Researcher: The target is a DUF1579 domain-containing protein from Sphingopyxis: MGGGGLIAPATPAESPSLAAWHGSWSGAGEAFGKPATATLEIAPGEGGATSLAYRLSIDGTPPVHYSAEADYGLDTKGRVSGKWTDSYGRTRPVSGGIEGPVWWTHWGSADVEIGRSTYALDTDGTLTVSDSVLQADGGWRVFAVLHYRRNKG

The starting nanobody, numbered sequentially like the target, is: QVQLVESGGGSVQAGGSLRLSCAASGRTFIIGIMAWFRQAPGKERENVAVISRFSGRTYYAESVKGRFTISRDNAKNTVYLQMNSLKPEDTAVYYCAAIVGIPGGSRDPSDYDYWGQGTQVTVSS

Predicted complex (target, then binder):
Amino acid sequence: MGGGGLIAPATPAESPSLAAWHGSWSGAGEAFGKPATATLEIAPGEGGATSLAYRLSIDGTPPVHYSAEADYGLDTKGRVSGKWTDSYGRTRPVSGGIEGPVWWTHWGSADVEIGRSTYALDTDGTLTVSDSVLQADGGWRVFAVLHYRRNKG
Amino acid sequence: QVQLVESGGGSVQAGGSLRLSCAASGRTFIIGIMAWFRQAPGKERENVAVISRFSGRTYYAESVKGRFTISRDNAKNTVYLQMNSLKPEDTAVYYCAAIVGIPGGSRDPSDYDYWGQGTQVTVSS
């Protein structure tokens, strides 16, 4: 699929889309070195946007809960922009893109912390979401990985 | 869920040094960012330094760059503020603060979820 900086013949006219990620998802994995479960609701939003609702439960006594909502816009070149608002009342701008079965977002700032999330669709119907931070040495450190399947609906 | 306790404050002459400590307890694995703020009489609370627990990246307010160093000991769930070449204008109550959840640092005190009780630093001429 071509982008603004790429010159390639168009195949059948299709705009980049987050529709492949739409769904009600339930997942499990690890966050911050602890077992975790989560849900994602990814759906069409207003004005062609995509909405996302995230609920995370990290194992513990009692469990730690985190939730967030996001709205994403997508341009004709597959560039993603939006904001992420969490259960602590924090709102962050988010930017990213789509390439094939992978949708990524970057968040934070070079002043303190730069993070990345990847939403990778697998051919077996699973969605893997990985969250990482950019370390001072230039490497990425993963702090959460969850594997989701669509809920029956 | 998280408690923060500062220590190491006190009185020192200008040019001197102090080291502040902030020990975190409770569900510390959820802490992504720790920071020091300070508040002088009659002034708003201001960020002094920030450190990411996971990445090790740091930020310093311009007024303290080159004099203060923030550091961490993740095994002890503790952050430190080494304050060198202290000036009378560094006199303030110093607060430790933390952001939990998905990482993303901030200099805005309203983004911080947990706060310590504060420790007084007094720098005399």
């Amino acid at each position: 699929m071509g982008g603004g900086g790429l010159i390639a013949p168009a195949t059948p006219a299709e705009s980049p889309s987050l529709a492949a990620w739409h769904g009600s998802w339930s997942g499990a994995g690890e966050a911050f070195g602890k077992p975790a479960t989560a849900t994602l609701e990814i759906a069409p939003g207003e004005g062609g946007a995509t909405s996302l609702a995230y609920r995370l439960s990290i194992d513990g006594t009692p469990p730690v809960h985190y939730s967030a909502e996001a709205d994403y816009g997508l341009d004709t070149k597959g560039r993603v922009s939006g904001k992420w608002t969490d259960s602590y009342g924090r709102t962050r701008p988010v930017s990213g893109g789509i390439e094939g079965p992978v949708w990524w977002t970057h968040w934070g700032s070079a002043d303190v912390e730069i993070g990345r999330s990847t939403y990778a669709l697998d051919t077996d119907g699973t969605l893997t979401v990985s969250d990482s931070v950019l370390q001072a040495d230039g490497g990425w450190r993963v702090f959460a990985v969850l594997h989701y399947r669509r809920n029956k609906g | 869920q998280v408690q923060l306790v500062e220590s190491g404050g006190g009185s020192v002459q200008a040019g001197g040094s102090l080291r502040l400590s902030c020990a975190a307890s409770g569900r510390t694995f959820i802490i992504g960012i720790m920071a020091w703020f300070r508040q002088a009489p009659g002034k708003e609370r201001e960020n002094v330094a920030v450190i990411s627990r996971f990445s090790g990246r740091t930020y310093y307010a311009e007024s303290v760059k080159g004099r203060f160093t923030i550091s961490r000991d993740n095994a002890k769930n503790t952050v430190y503020l080494q304050m060198n070449s202290l000036k009378p204008e560094d006199t303030a109550v110093y607060y430790c603060a933390a952001i939990v959840g998905i990482p993303g640092g901030s200099r805005d005190p309203s983004d911080y979820d947990y706060w310590g009780q504060g420790t007084q630093v007094t720098v005399s001429s």

Modeller: Every structure and binding effect here is computed rather than measured.

Researcher: The first trial combines Phe29→Glu, Ile99→Leu and Gly105→Ser. On the target, Phe29 rests against Lys34, Ile58 and Val64, Ile99 grazes Arg90, and Gly105 grazes Val112 and Glu113. True or false: this variant would outperform the start.

Modeller: False, they tie in the prediction, so the start remains the current lead. Glu29 gives up its packing, while Leu99 and Ser105 settle against the target's Arg90 and Val112. Losses and gains may cancel.

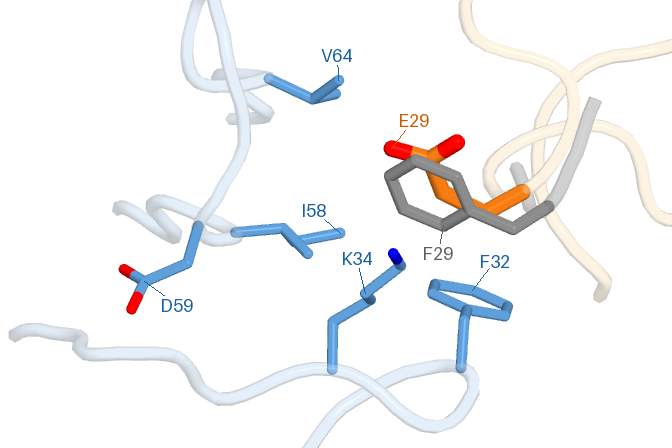
Phe29→Glu near the target's Lys34, Ile58 and Val64, with the old side chain gray, the new one orange and target residues blue. These views use one predicted model apiece and draw its polar contacts as dashes; the text follows the consensus of the predictions, so the two can differ.

Researcher: The binder's Asp111 just brushes the target's Arg90. With Asp111→Glu, would binding get stronger?

Modeller: No, predicted binding stays about the same, and the lead stands. Glu111 forms a salt bridge with the target's Arg92, but the binder's Ile102 loses its backbone hydrogen bond there, perhaps an even trade.

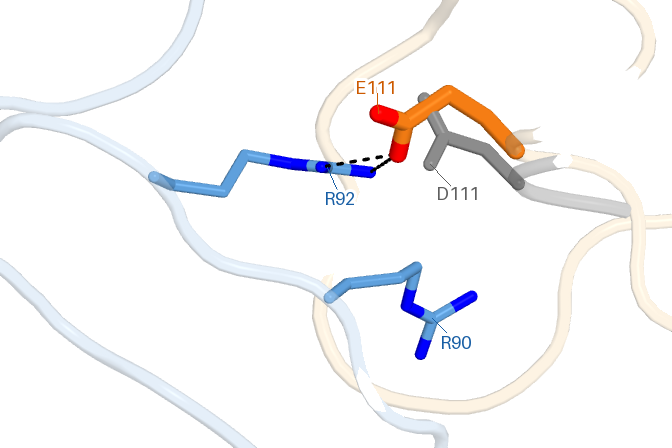
Asp111→Glu with the target's Arg90 and Arg92.

Researcher: Take Phe29→Tyr, Phe54→Ile and Pro103→Lys. Phe29 sits as before, Phe54 touches the target's Phe32, and Pro103 meets its Arg92, Trp107, Glu113, Val133 and Phe143. Do these hurt binding?

Modeller: No, they are predicted to help, and this becomes the current lead. On the target, Tyr29 adds a hydrogen bond to Asp59's backbone, Ile54 nestles against Val133, Arg141 and Phe143, and Lys103 lies along Trp84 and Trp107, hydrogen-bonding to Ser117. Lysine's long stem and polar tip plausibly suit that spot, but no single substitution can take the credit.

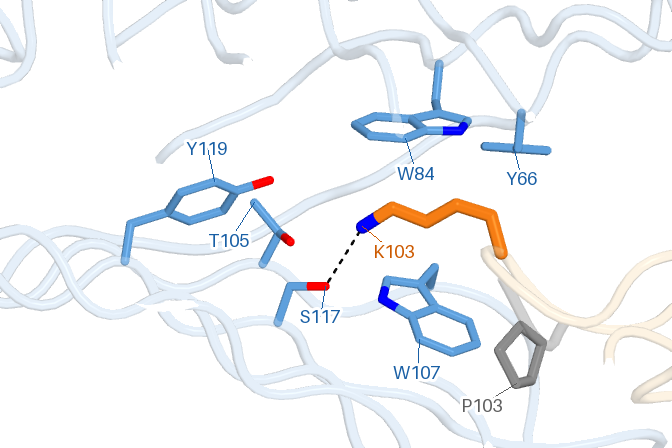
Pro103→Lys among the target's Trp84, Trp107 and Ser117, with the old binder laid onto the new pose.

Researcher: Ser55 in CDR2 hydrogen-bonds to the target's Glu113 and touches its Val133 and Gln135. Does Ser55→Lys cost us anything?

Modeller: Yes, much of the predicted binding is lost, so it is dropped. The variant has no reliable placement on the target. Lysine may simply be too long for serine's niche, despite the nearby acid.

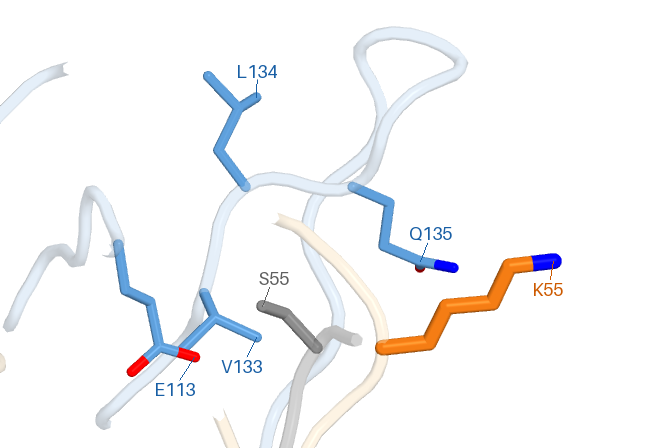
Ser55→Lys with the target's Glu113, Val133 and Gln135.

Researcher: Ser106 in CDR3 skims the target's Arg92 and Val112. Explain briefly how Ser106→Thr changes binding.

Modeller: It erodes predicted binding and is not kept. Thr106 leans on the target's Val112, but the binder's Lys103 and Arg57 lose hydrogen bonds to target Ser117 and Ala110. The extra methyl may shift the loop.

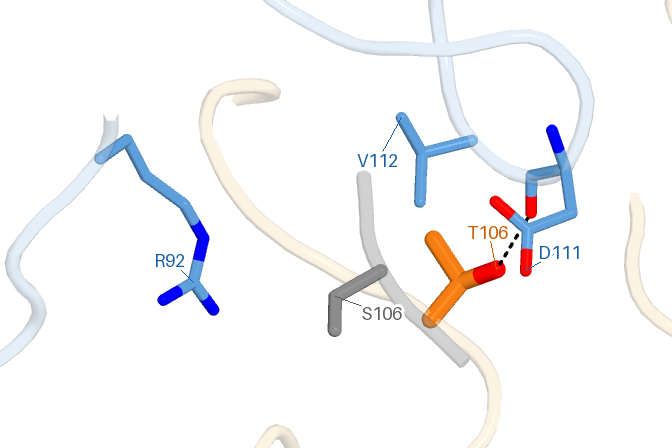
Ser106→Thr near the target's Arg92 and Val112.

Researcher: Consider Arg27→His, Tyr29→Leu and Asp111→Tyr. On the target, Arg27 touches Pro62 and Val64, Tyr29 holds Lys34, Ile58, Asp59 and Val64, and the binder's Asp111 lies against Arg90 and Arg92. Predict the consequence for engagement.

Modeller: Probably no change, so the lead stays. His27 keeps the target's Pro62, Leu29 covers its Phe32, Lys34 and Ile58, and Tyr111 meets the same arginines. These positions seem tolerant.

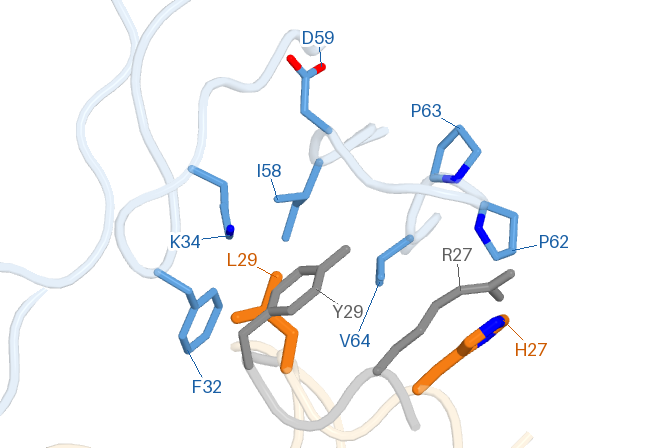
Tyr29→Leu and Arg27→His near the target's Lys34, Ile58, Pro62 and Val64.

Researcher: Tyr114, at the end of CDR3, grazes the target's Tyr88. True or false: Tyr114→Phe would outperform the current lead.

Modeller: False, the predictions are level, and Tyr114 stays. Phe114 rests more fully on the target's Tyr88, suggesting the hydroxyl matters little.

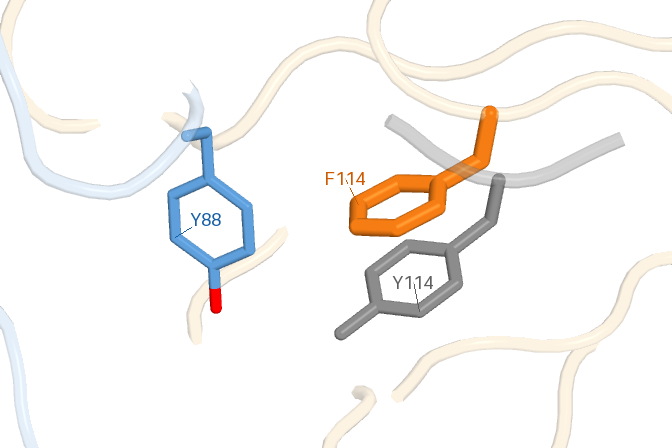
Tyr114→Phe beside the target's Tyr88.

Researcher: Gly32 in CDR1 has no lasting contact with the target. With Gly32→Leu, would binding get stronger?

Modeller: Yes, it is predicted to strengthen, and this becomes the current lead. Leu32 reaches the target's Phe32 and Phe143, likely filling a hydrophobic gap. The binder's Ile33 also now meets target Glu113.

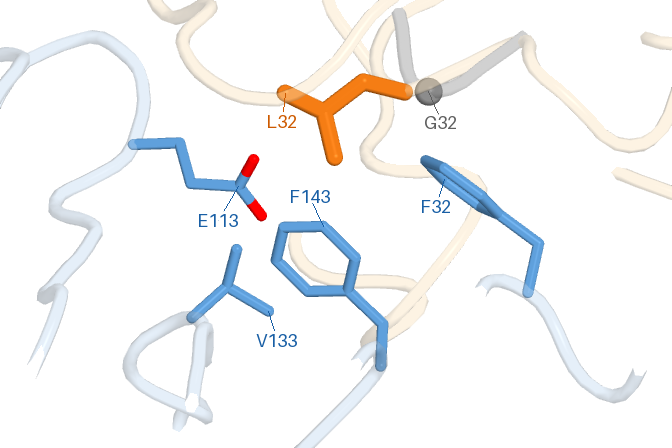
Gly32→Leu with the target's Phe32 and Phe143.

Researcher: Gly104 in CDR3 lightly touches the target's Arg92, Trp107 and Gly108. Does Gly104→Lys hurt binding?

Modeller: Yes, badly in the prediction, so glycine stays. Lys104 gains no firm contact, and the binder's Arg27, Leu32 and Ile33 each lose packing. The loop may need glycine's small size or flexibility.

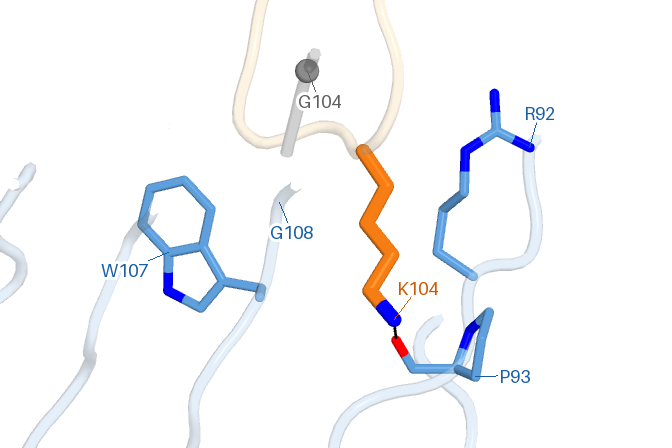
Gly104→Lys near the target's Arg92, Trp107 and Gly108, with the old binder laid onto the new pose.

Researcher: The binder's Ile33 lies against the target's Glu113. Does Ile33→Asn cost us anything?

Modeller: No, it gains predicted binding and becomes the current lead. Asn33 hydrogen-bonds to that glutamate, whose charge probably prefers an amide to a hydrocarbon neighbor.

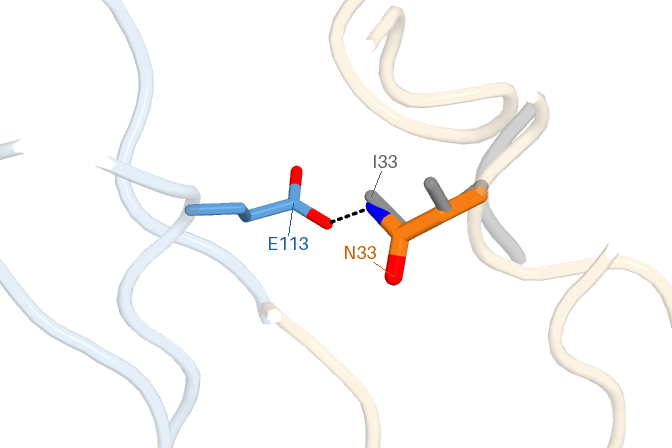
Ile33→Asn beside the target's Glu113.

Researcher: Ile54 contacts the target's Phe32, Val133, Arg141 and Phe143. Explain how Ile54→Asn changes binding.

Modeller: It erodes predicted binding severely and is discarded. Asn54 keeps a backbone hydrogen bond to the target's Arg141 but stops packing against that residue and Phe32, and the binder's Ser55 loses its bond to target Glu113. An amide likely fits this oily patch poorly.

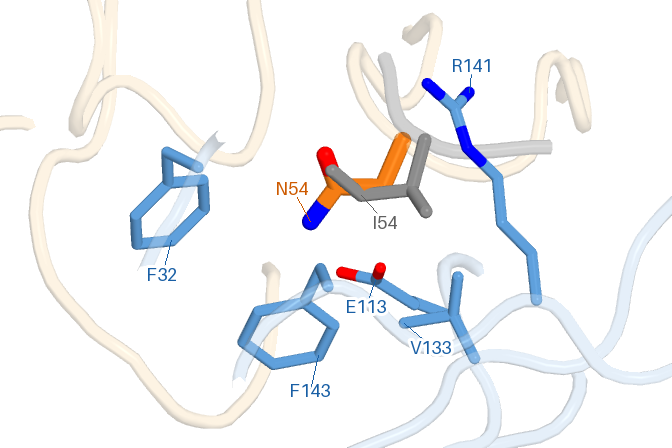
Ile54→Asn among the target's Phe32, Val133, Arg141 and Phe143.

Researcher: Take Val100→Leu, Gly101→Asn and Tyr112→Phe in CDR3. On the target, Val100 touches Tyr88, Gly101 skims Phe32, Tyr66 and Phe143, and Tyr112's backbone hydrogen-bonds to Arg90. Predict the consequence for engagement.

Modeller: Probably much weaker engagement, so none is kept. Leu100 retains the target's Tyr88 and bonds to its Arg90 through the backbone, but Asn101 only grazes the target and Phe112 disengages. The binder's Leu32, Ile102 and Lys103 also lose packing. The loop may be distorted, though the blame cannot be divided.

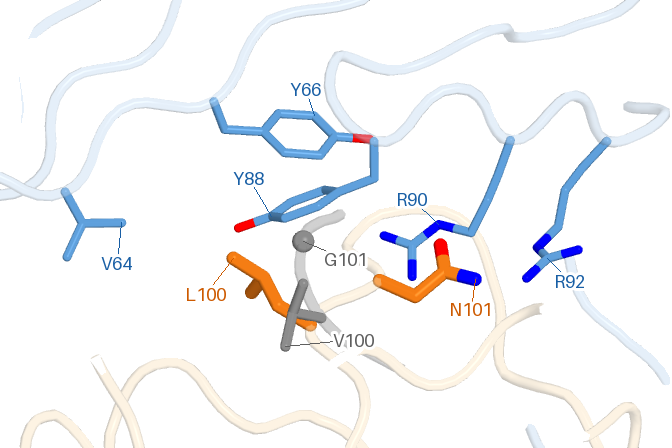
Gly101→Asn and Val100→Leu near the target's Tyr66, Tyr88 and Arg90.

Researcher: Consider Tyr59→Arg, Ile102→Tyr and Asp111→Glu. Tyr59 covers the target's Asp111, Val112 and Glu113, and Ile102 meets its Phe32, Tyr66, Trp84 and Asp131. The binder's Asp111 backbone bonds to target Arg92. True or false: this variant would outperform the current lead.

Modeller: False, it is predicted to fall far short, and the lead stands. On the target, Arg59 bonds to the backbone of Ala110 and Asp111, Tyr102 leaves Trp84 and hydrogen-bonds to Tyr54, and Glu111 pairs with Arg92. These bonds don't explain the decline. Asp111→Glu was neutral in an earlier design, so suspicion falls on the other substitutions.

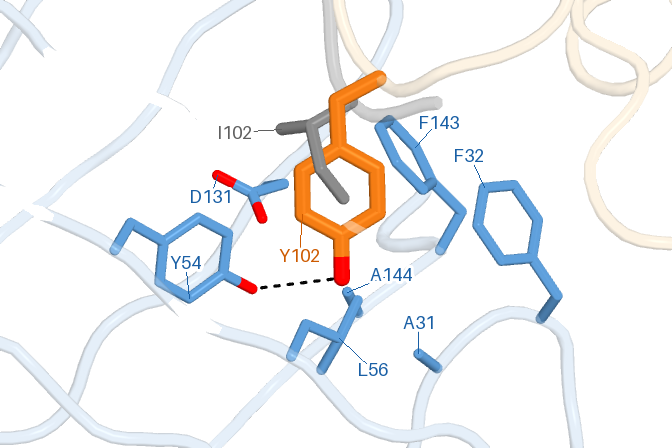
Ile102→Tyr among the target's Phe32, Tyr54, Leu56 and Phe143.

Researcher: Take Arg27→Asn, Lys103→Arg and Gly105→Pro. On the target, Arg27 touches Pro62 and Val64, Lys103 holds Trp84, Arg92, Val94, Trp107 and Ser117, and Gly105 skims Trp107, Gly108, Val112 and Glu113. Would binding get stronger?

Modeller: No, it is predicted to weaken sharply, so all are dropped. Asn27 keeps only the target's Val64, and Pro105 presses on its Val112 and Glu113. Arg103 leaves the tryptophans for a salt bridge with target Asp86, close to the like charges of Arg90 and Arg92. That move may contribute, but it isn't isolated.

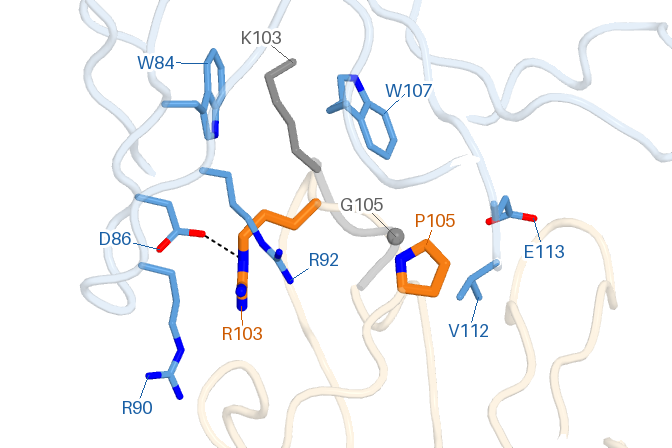
Lys103→Arg and Gly105→Pro near the target's Trp84, Asp86, Arg92 and Val112.

Researcher: Gly104 sits lightly by the target's Arg92, Trp107 and Gly108. Does Gly104→Phe hurt binding?

Modeller: Yes, predicted binding suffers greatly, and the lead stands. Phe104 lies against the target's Trp84, Asp86 and Arg92, but the binder's Leu32, Tyr59 and Ile102 lose contacts. As with lysine, a bulky side chain here seems to unsettle the wider interface.

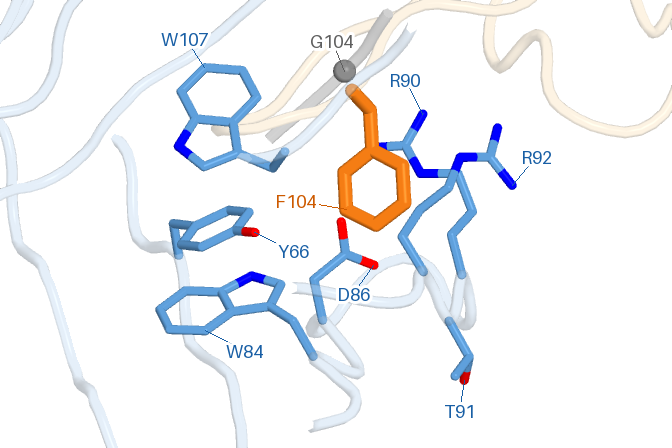
Gly104→Phe with the target's Trp84, Asp86 and Arg92.

Researcher: Which design comes out best overall?

Modeller: The one carrying Phe29→Tyr, Gly32→Leu, Ile33→Asn, Phe54→Ile and Pro103→Lys. It has a confidently modelled interface and far better predicted binding than the start: QVQLVESGGGSVQAGGSLRLSCAASGRTYIILNMAWFRQAPGKERENVAVISRISGRTYYAESVKGRFTISRDNAKNTVYLQMNSLKPEDTAVYYCAAIVGIKGGSRDPSDYDYWGQGTQVTVSS

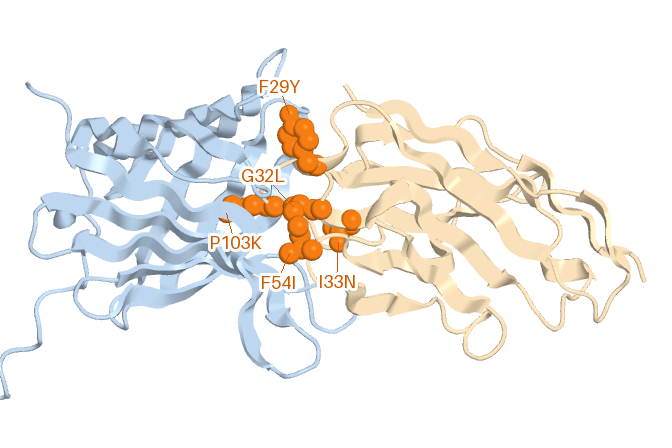
The final complex, with the target pale blue, the binder pale orange and side chains that differ from the start as orange spheres.

Researcher: What does this target want from a binder?

Modeller: The predictions favor hydrophobic side chains at binder positions 32 and 54, against the target's Phe32 and Phe143, and small hydrogen-bond donors, Asn33, Ser52 and Ser55, around its Glu113. In CDR3, the favored design sets Ile102 among target aromatics, runs Lys103 past the target's Trp84 and Trp107 to Ser117, and pairs Asp113 with target Arg90. Binder positions 27, 29, 111 and 114 appear more forgiving.

The predictions disfavor bulk at Gly104, lysine at 55, asparagine at 54 and threonine at 106. A new contact or salt bridge seems worth little if it displaces those already in place.